The target is an acyl carrier protein from Actinomycetota, a small helical protein of the kind that ferries growing acyl chains between enzymes.

Target sequence: MALSQADVLAGIKEIVEEVAGIPAASIELDKNFTEDLEVDSLSMVEVVVACEERFGVKIPDEKVTELATVGDAVNFIVNAAA

Starting nanobody (VHH) sequence: EVQLVESGGGLVQPGGSLRLSCAASGFTFRSYTMAWFRQAPGKEREFVAESNTDGRTSYGASVVGRFTMSRDDSKNTVYLQMNSLRAEDTAVYYCAAFNFGYGPSGKEYWGQGTLVTVSS

Predicted starting complex, target first:
Amino acid sequence: MALSQADVLAGIKEIVEEVAGIPAASIELDKNFTEDLEVDSLSMVEVVVACEERFGVKIPDEKVTELATVGDAVNFIVNAAA
Amino acid sequence: EVQLVESGGGLVQPGGSLRLSCAASGFTFRSYTMAWFRQAPGKEREFVAESNTDGRTSYGASVVGRFTMSRDDSKNTVYLQMNSLRAEDTAVYYCAAFNFGYGPSGKEYWGQGTLVTVSS
């Protein structure tokens, strides 16, 4: 069963808020995790782990650096679950 | 200017039905994924339903089998048919539009919400 783009986005917002303390309202599709949201590399690892658990996907470490924006993460997760 | 206007909320008895509408303007409707979310008092916003640009629909686990989302591209409107309503469905229901396009830029728009109260 394929994941919903909107549900994945909502889940990412919850995870980033919980892990990095960034208000969910500030987290939008066009925001860069490191440059706009200032998520540090340790928090990013924790975000990735939480995403893998929540959505049932695997995110290889080498792919993490390629997920620049929130929208990139949504697209990767939805495609990985297909 | 982008507008998403929800309507159709109200008070309904448990087991009842209600149909929500969301009229959209100010963007190319058929290029956006349309979705319904809801938020009960004191709770986080919860995904309800999605209708993407290729016609697929998806539902949250708590509503699957009871709610049906549809879209009418000729009227720039989405609908949420809610059947077998329960007290736990009480929430403000939000219409949302997302452009999950290629590349880093994405757009999202939200309506102001319409209240649904399920109470005996």
């Amino acid at each position: 069963m394929a994941l919903s783009q909107a549900d994945v986005l909502a889940g990412i917002k919850e995870i980033v808020e919980e892990v990095a303390g960034i208000p969910a309202a500030s987290i939008e599709l066009d925001k860069n995790f490191t440059e706009d949201l200032e998520v540090d590399s340790l928090s990013m690892v924790e975000v990735v782990v939480a995403c893998e658990e929540r959505f049932g996907v695997k995110i290889p470490d080498e792919k993490v650096t390629e997920l620049a924006t929130v929208g990139d993460a949504v697209n990767f997760i939805v495609n990985a679950a297909a | 200017e982008v507008q998403l206007v929800e309507s159709g909320g109200g008070l309904v008895q448990p087991g009842g039905s209600l149909r929500l509408s969301c009229a959209a303007s100010g963007f190319t409707f058929r290029s956006y994924t349309m979705a319904w979310f809801r938020q009960a008092p004191g709770k986080e916003r919860e995904f309800v339903a999605e209708s993407n640009t290729d016609g697929r629909t998806s539902y949250g686990a708590s509503v699957v089998g009871r709610f049906t989302m549809s879209r009418d591209d000729s009227k720039n409107t989405v609908y949420l048919q809610m059947n077998s309503l329960r007290a736990e469905d009480t929430a403000v229901y939000y219409c949302a539009a997302f452009n999950f396009g290629y590349g880093p830029s994405g757009k999202e728009y939200w309506g102001q919400g319409t209240l649904v109260t399920v109470s005996s």

The site combines the target's helical stretches around Gln5 to Glu14 and Asp72 to Asn75 with loop residues including Ser4, Glu28 to Asp30 and Thr69. Numbering runs sequentially along each chain, without an antibody scheme. All structures and outcomes here are computed, and none has been confirmed by experiment. Each design is made from, and compared with, the best so far, called the incumbent.

## Design 1

What does Gly106Ala + Glu108Asp do in CDR3? Gly106 grazes the target's Leu29 and Asp30, and Glu108 forms a salt bridge with its Lys13.

Prediction: Binding is expected to stay about the same, so the starting design remains the incumbent. Ala106 packs against the residues glycine grazed, and Asp108 keeps the bridge. The binder's Lys107 also pairs with target Glu28, but these gains bring no net benefit.

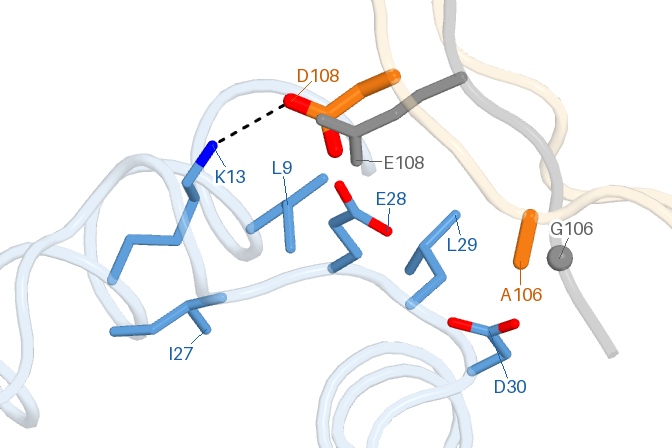
Gly106Ala + Glu108Asp near target Lys13, Leu29 and Asp30, with old side chains gray, new ones orange and target residues blue. These views use one predicted model apiece and draw its polar contacts as dashes; the text counts only contacts that most of the models share.

## Design 2

How does Pro104Leu fare? This CDR3 proline lightly touches the target's Leu29, Asp30, Thr69 and Asp72.

Prediction: The edit is predicted to weaken binding and is dropped. No reliable pose emerges. Proline's ring may help shape the loop in a way leucine cannot.

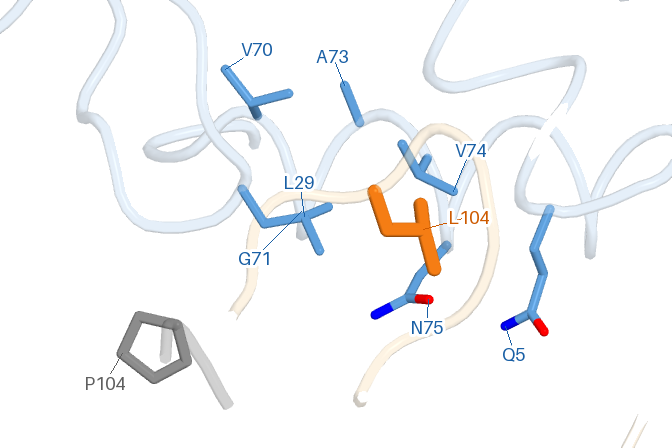
Pro104Leu laid onto the earlier pose, near target Leu29, Val74 and Asn75.

## Design 3

What follows from Glu108Pro, at the glutamate paired with target Lys13?

Prediction: Proline is predicted to destabilize the complex, and the incumbent stays. The binder cannot be placed with confidence. Proline removes the charge and restricts the backbone, and either could be responsible.

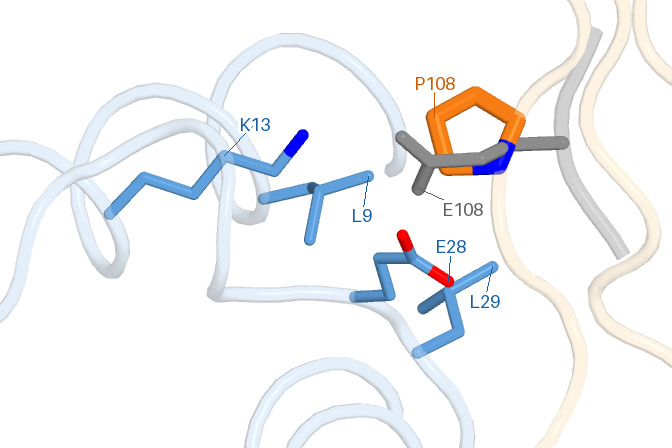
Glu108Pro laid onto the earlier pose, near target Lys13, Glu28 and Leu29.

## Design 4

What is the effect of Phe98Leu? In CDR3, Phe98 rests against the target's Ala6 and Leu9.

Prediction: Leucine is predicted to strengthen binding, making this the new incumbent. It keeps both contacts, while the binder's Gly101 and Gly103 gain backbone hydrogen bonds to target Asn75 and Thr69, respectively. A smaller hydrophobic side chain probably lets the loop settle closer.

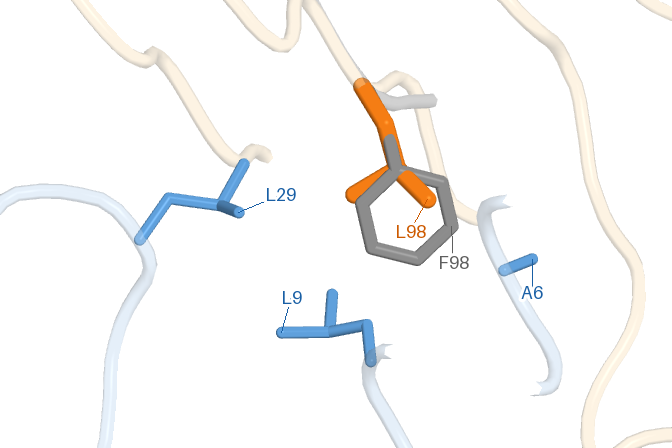
Phe98Leu beside target Ala6, Leu9 and Leu29.

## Design 5

What happens with Phe100Ser + Tyr102Asn in CDR3? Phe100 packs against the target's Gln5, Leu9, Leu29 and Val74, with a backbone hydrogen bond to Asn75. Tyr102 brushes target Asp72 and Asn75.

Prediction: The pair is predicted to weaken binding sharply and is discarded. The pose becomes uncertain. Serine would leave a largely hydrophobic patch uncovered, though the two edits cannot be judged separately here.

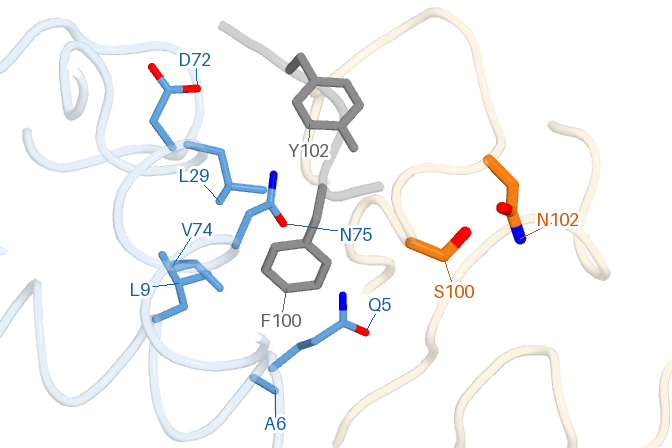
Phe100Ser + Tyr102Asn laid onto the earlier pose, near target Leu9, Leu29, Val74 and Asn75.

## Design 6

What does Asn99Asp do at a CDR3 position that only skims target Leu29?

Prediction: The computed stability is essentially unchanged, so the incumbent holds. Aspartate has the same faint contact, and its charge probably lies too far from a partner to matter.

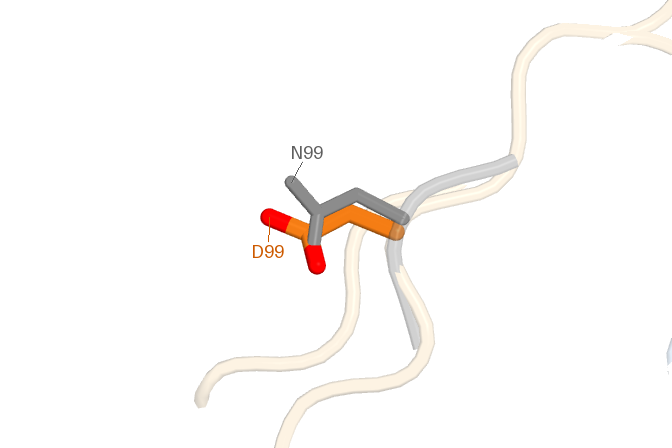
Asn99Asp, with no target residue close enough to draw.

## Design 7

How does Glu108Ile compare? In the incumbent, Glu108 bridges to target Lys13, packs against Glu28 and hydrogen bonds to the backbone of Leu29.

Prediction: Isoleucine is predicted to destabilize the complex severely and is not kept. There is no dependable pose, plausibly because a hydrocarbon side chain can supply neither polar interaction.

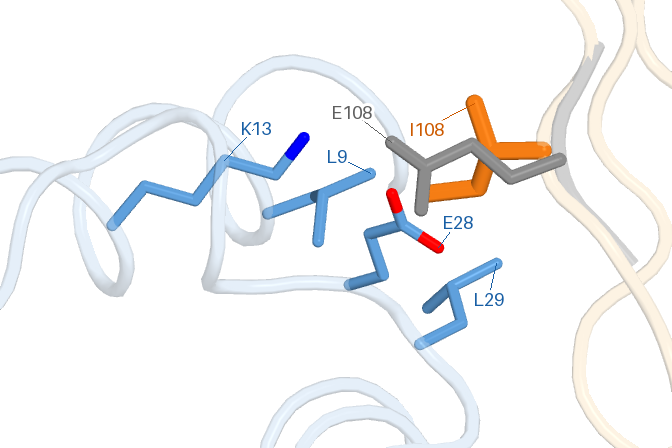
Glu108Ile laid onto the earlier pose, near target Lys13, Glu28 and Leu29.

## Design 8

And Glu108Thr, at the same glutamate contacting target Lys13, Glu28 and Leu29?

Prediction: This too is predicted to weaken binding greatly, leaving the incumbent in place. The binder's position is again unresolved. Threonine is polar but short and neutral, which suggests that a hydroxyl cannot stand in for the carboxylate.

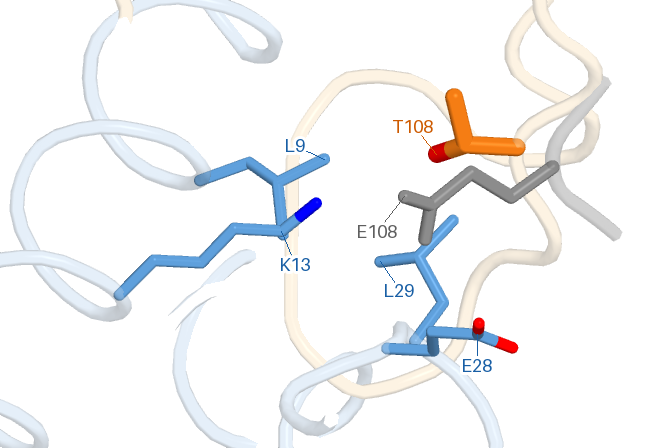
Glu108Thr laid onto the earlier pose, near target Lys13, Glu28 and Leu29.

## Design 9

What comes of Glu50His + Gly103Leu? Glu50, in CDR2, packs along target Ser4 to Ala6, hydrogen bonding to Ser4 and the backbone of Gln5 and Ala6. The backbone of Gly103, in CDR3, bonds to target Thr69 and Asp72.

Prediction: Together they are predicted to destabilize the complex heavily, and neither is kept. No trustworthy pose results. Histidine may fail to replace the carboxylate's hydrogen bonds, leucine may crowd the loop, or both.

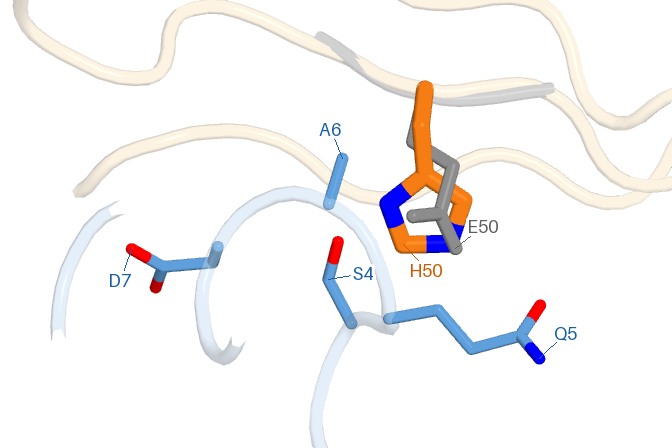
Glu50His laid onto the earlier pose, near target Ser4, Gln5 and Ala6.

## Design 10

Where does Ser31Asp + Tyr102Pro lead? Ser31, in CDR1, has no lasting target contact, and Tyr102 just reaches target Asp72 and Asn75.

Prediction: The pair is predicted to stabilize the complex and becomes the incumbent. Neither new residue steadily touches the target. A like-charge encounter between binder Glu44 and target Glu17 disappears, as does Gly101's bond to target Asn75. Reduced repulsion or a stiffer CDR3 could help, but neither edit can be credited alone.

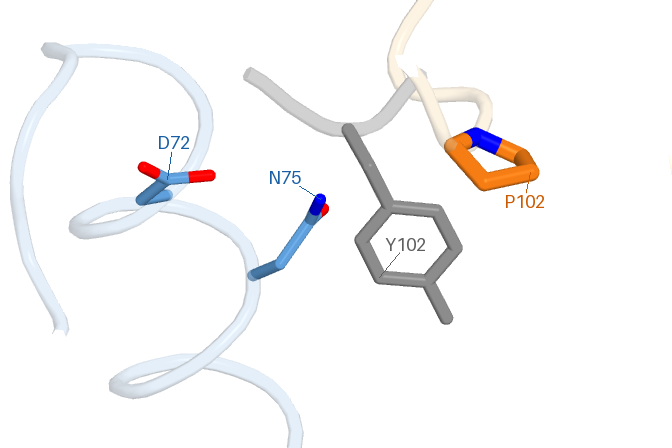
Tyr102Pro near target Asp72 and Asn75.

## Design 11

What about Asn52Phe + Phe100Tyr? Asn52, in CDR2, grazes target Gln5, while Phe100 lies against Gln5, Leu9, Leu29 and Val74.

Prediction: A large drop in binding strength is predicted, so the incumbent stands. The variant has no convincing pose. Both edits add bulk near target Gln5, and either might disturb the fit.

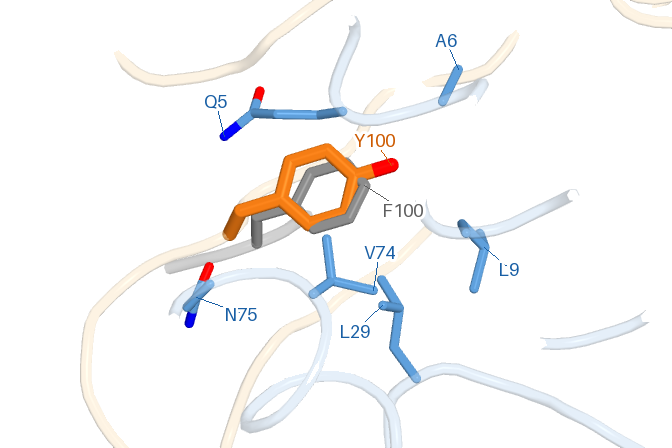
Phe100Tyr among target Gln5, Leu9, Leu29 and Val74.

## Design 12

How does Asn52Leu + Ser58Tyr fare in CDR2? Asn52 makes slight contact with target Gln5, and Ser58 with target Ser4.

Prediction: Modelled binding hardly moves, and the edits are not carried forward. Leu52 still only grazes Gln5, while Tyr58 packs against target Ala2 and Ser4. Binder Glu44 again approaches target Glu17, which may offset the added packing.

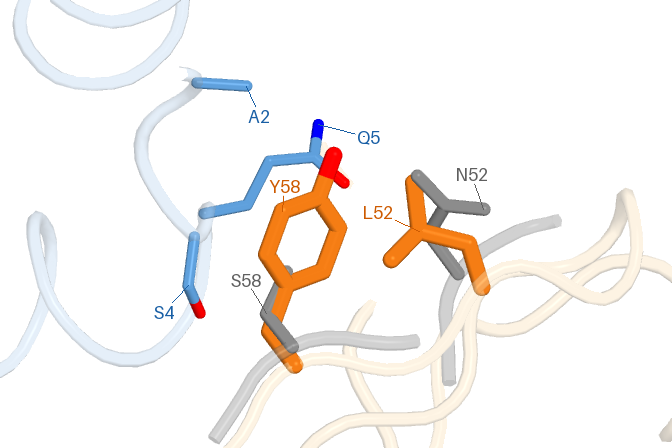
Asn52Leu + Ser58Tyr near target Ala2, Ser4 and Gln5.

## Design 13

What does Phe100Tyr do alone? The existing ring contacts target Gln5, Leu9, Leu29 and Val74, and its backbone bonds to Asn75.

Prediction: The single added hydroxyl is predicted to weaken binding greatly, and Phe100 stays. Tyrosine hydrogen bonds to the backbone of target Gln5 and Ala6 but loses the Leu9 packing and the Asn75 bond. Accommodating the hydroxyl probably shifts the ring out of its hydrophobic seat.

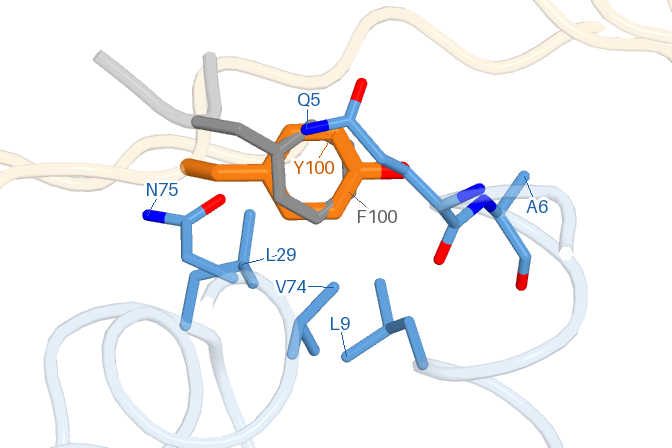
Phe100Tyr beside target Gln5, Ala6, Leu9 and Asn75.

## Design 14

What results from Leu98Gln + Pro104Tyr? Leu98 now packs against target Ala6, Leu9 and Leu29, and Pro104 lightly touches target Asp30.

Prediction: The combination is predicted to destabilize the complex markedly and is set aside. Its pose is unreliable. A polar amide would suit those nonpolar neighbors poorly, and losing proline may again loosen the loop, but their shares are unknown.

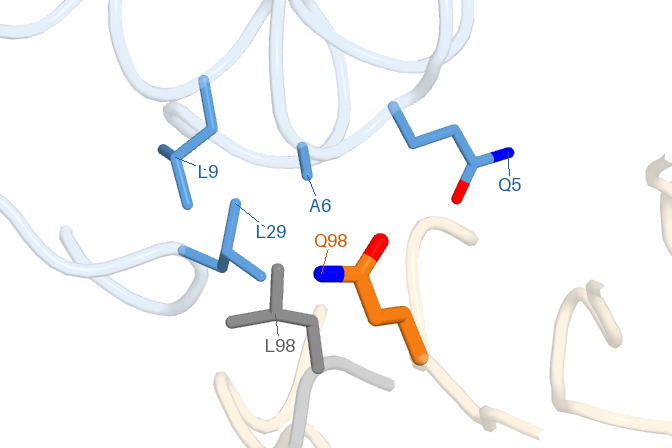
Leu98Gln beside target Ala6, Leu9 and Leu29.

## Design 15

How does Phe100Tyr + Gly106Glu turn out? Phe100 covers the patch around target Leu9 and Val74, and Gly106 skims target Leu29 and Asp30.

Prediction: Binding is predicted to weaken steeply, so the incumbent remains. No firm pose is found. Tyr100 alone could account for this, although Glu106 might also repel target Asp30.

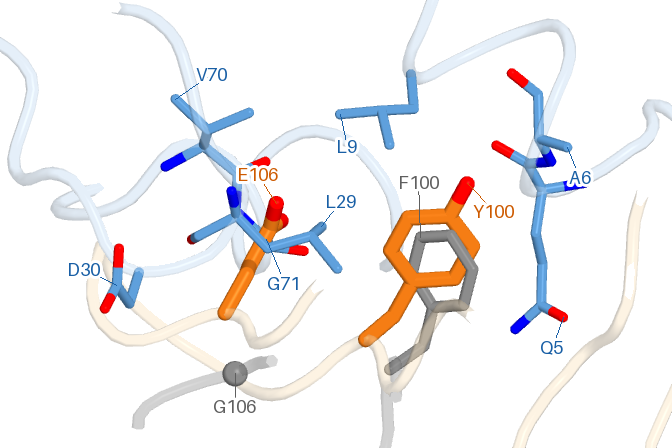
Phe100Tyr + Gly106Glu laid onto the earlier pose, near target Leu9, Leu29 and Asp30.

## Design 16

What does Ser105Tyr + Glu108Asp bring to CDR3? Ser105 has no steady target contact, whereas Glu108 engages target Lys13, Glu28 and Leu29.

Prediction: The pair is predicted to destabilize the complex and is not adopted. Tyr105 packs against target Leu29, Asp30, Gly71 and Asp72, with hydrogen bonds to Gly71, Asp72 and Asn75. Asp108 keeps the salt bridge but loses glutamate's other contacts. Since aspartate was tolerated in design 1, either those contacts matter more in this incumbent or the tyrosine strains the loop.

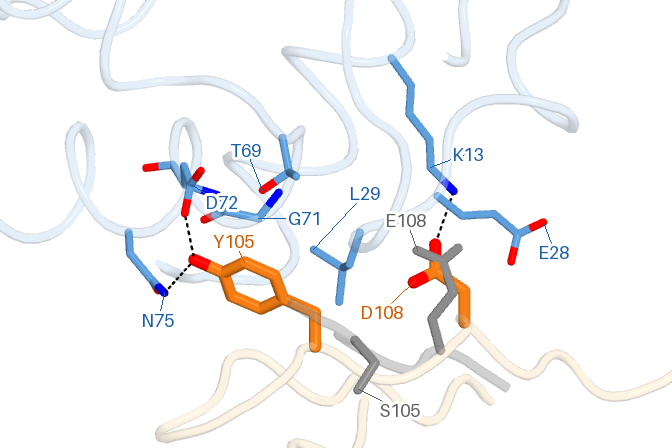
Ser105Tyr + Glu108Asp near target Lys13, Leu29, Asp72 and Asn75.

## Design 17

What is the effect of Glu50Tyr, at the glutamate hydrogen bonded to target Ser4 and the backbone of Gln5 and Ala6?

Prediction: Tyrosine is predicted to weaken binding drastically, so Glu50 is retained. The binder has no well-defined placement. A carboxylate suits the exposed backbone NH groups at the start of a helix, and a bulky neutral ring probably cannot cap them as well.

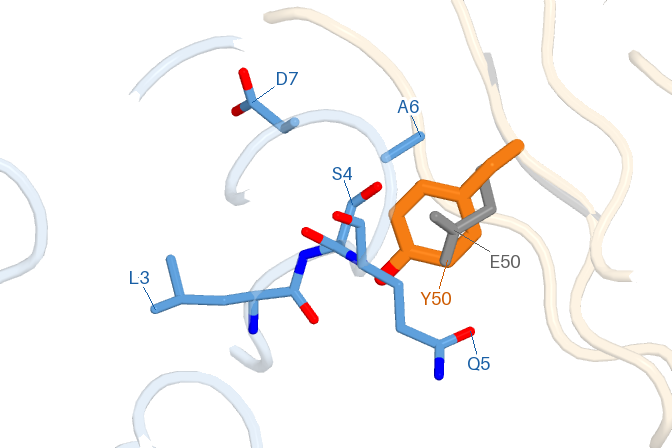
Glu50Tyr laid onto the earlier pose, near target Ser4, Gln5 and Ala6.

## Design 18

How does Phe100Asn compare with the ring that packs against target Gln5, Leu9, Leu29 and Val74?

Prediction: Asparagine is predicted to destabilize the complex severely, and the incumbent is unchanged. No credible pose is obtained. Together with the tyrosine result, this suggests the patch needs a large, wholly nonpolar side chain.

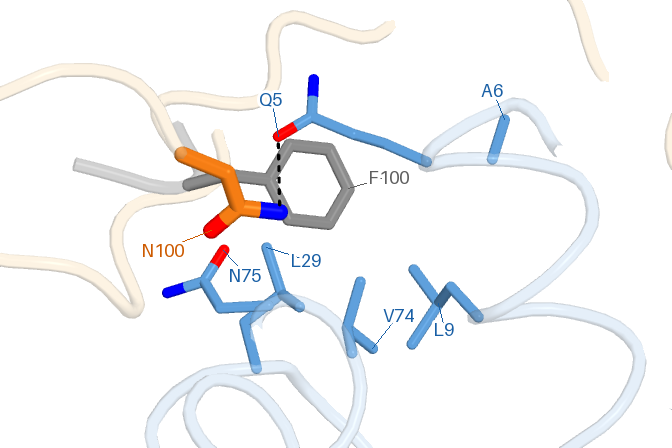
Phe100Asn among target Gln5, Leu9, Leu29 and Val74.

## Design 19

What does Gly101Glu do at a CDR3 position that now has no steady target contact?

Prediction: Glutamate is predicted to strengthen binding, and this becomes the incumbent. It makes no steady contact either, so the contacts do not explain the gain. Replacing a flexible glycine may steady the loop.

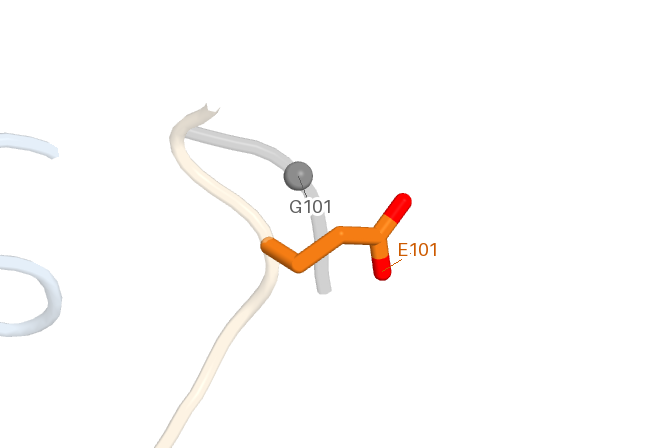
Gly101Glu, with no target residue close enough to draw.

## What the target wants

The best design carries Ser31Asp + Phe98Leu + Gly101Glu + Tyr102Pro. It is predicted to bind far more strongly than the start, with moderate confidence in the modelled interface.

Final sequence: EVQLVESGGGLVQPGGSLRLSCAASGFTFRDYTMAWFRQAPGKEREFVAESNTDGRTSYGASVVGRFTMSRDDSKNTVYLQMNSLRAEDTAVYYCAALNFEPGPSGKEYWGQGTLVTVSS

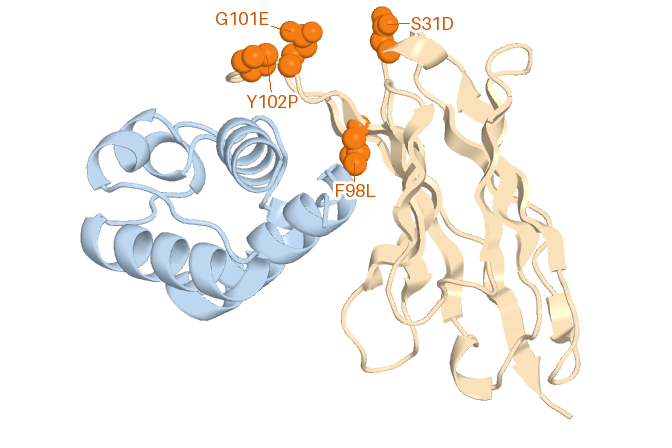
The whole final complex, with the target pale blue, the binder pale orange and side chains that differ from the start as orange spheres.

The predictions favor a hydrophobic center in CDR3: leucine at binder position 98 against target Ala6, Leu9 and Leu29, and phenylalanine at 100 against Gln5, Leu29 and Val74. Two binder glutamates flank it. Glu50 caps the helix at target Ser4 to Ala6, and Glu108 pairs with Lys13 while reaching Leu29's backbone.

The binder's framework Phe37 and Phe47 pack around target Ala6, its Thr33 hydrogen bonds to Gln5, and its Gly103 backbone bonds to Thr69 and Asp72, though none is tested alone. The predictions also favor Glu101, the Asp31 and Pro102 pair, and keeping Pro104, perhaps through loop shape. They disfavor polar groups at 100, aromatic replacements for Glu50 and uncharged residues at 108. Extra contacts from tyrosines at the rim bring no predicted gain in the combinations tried.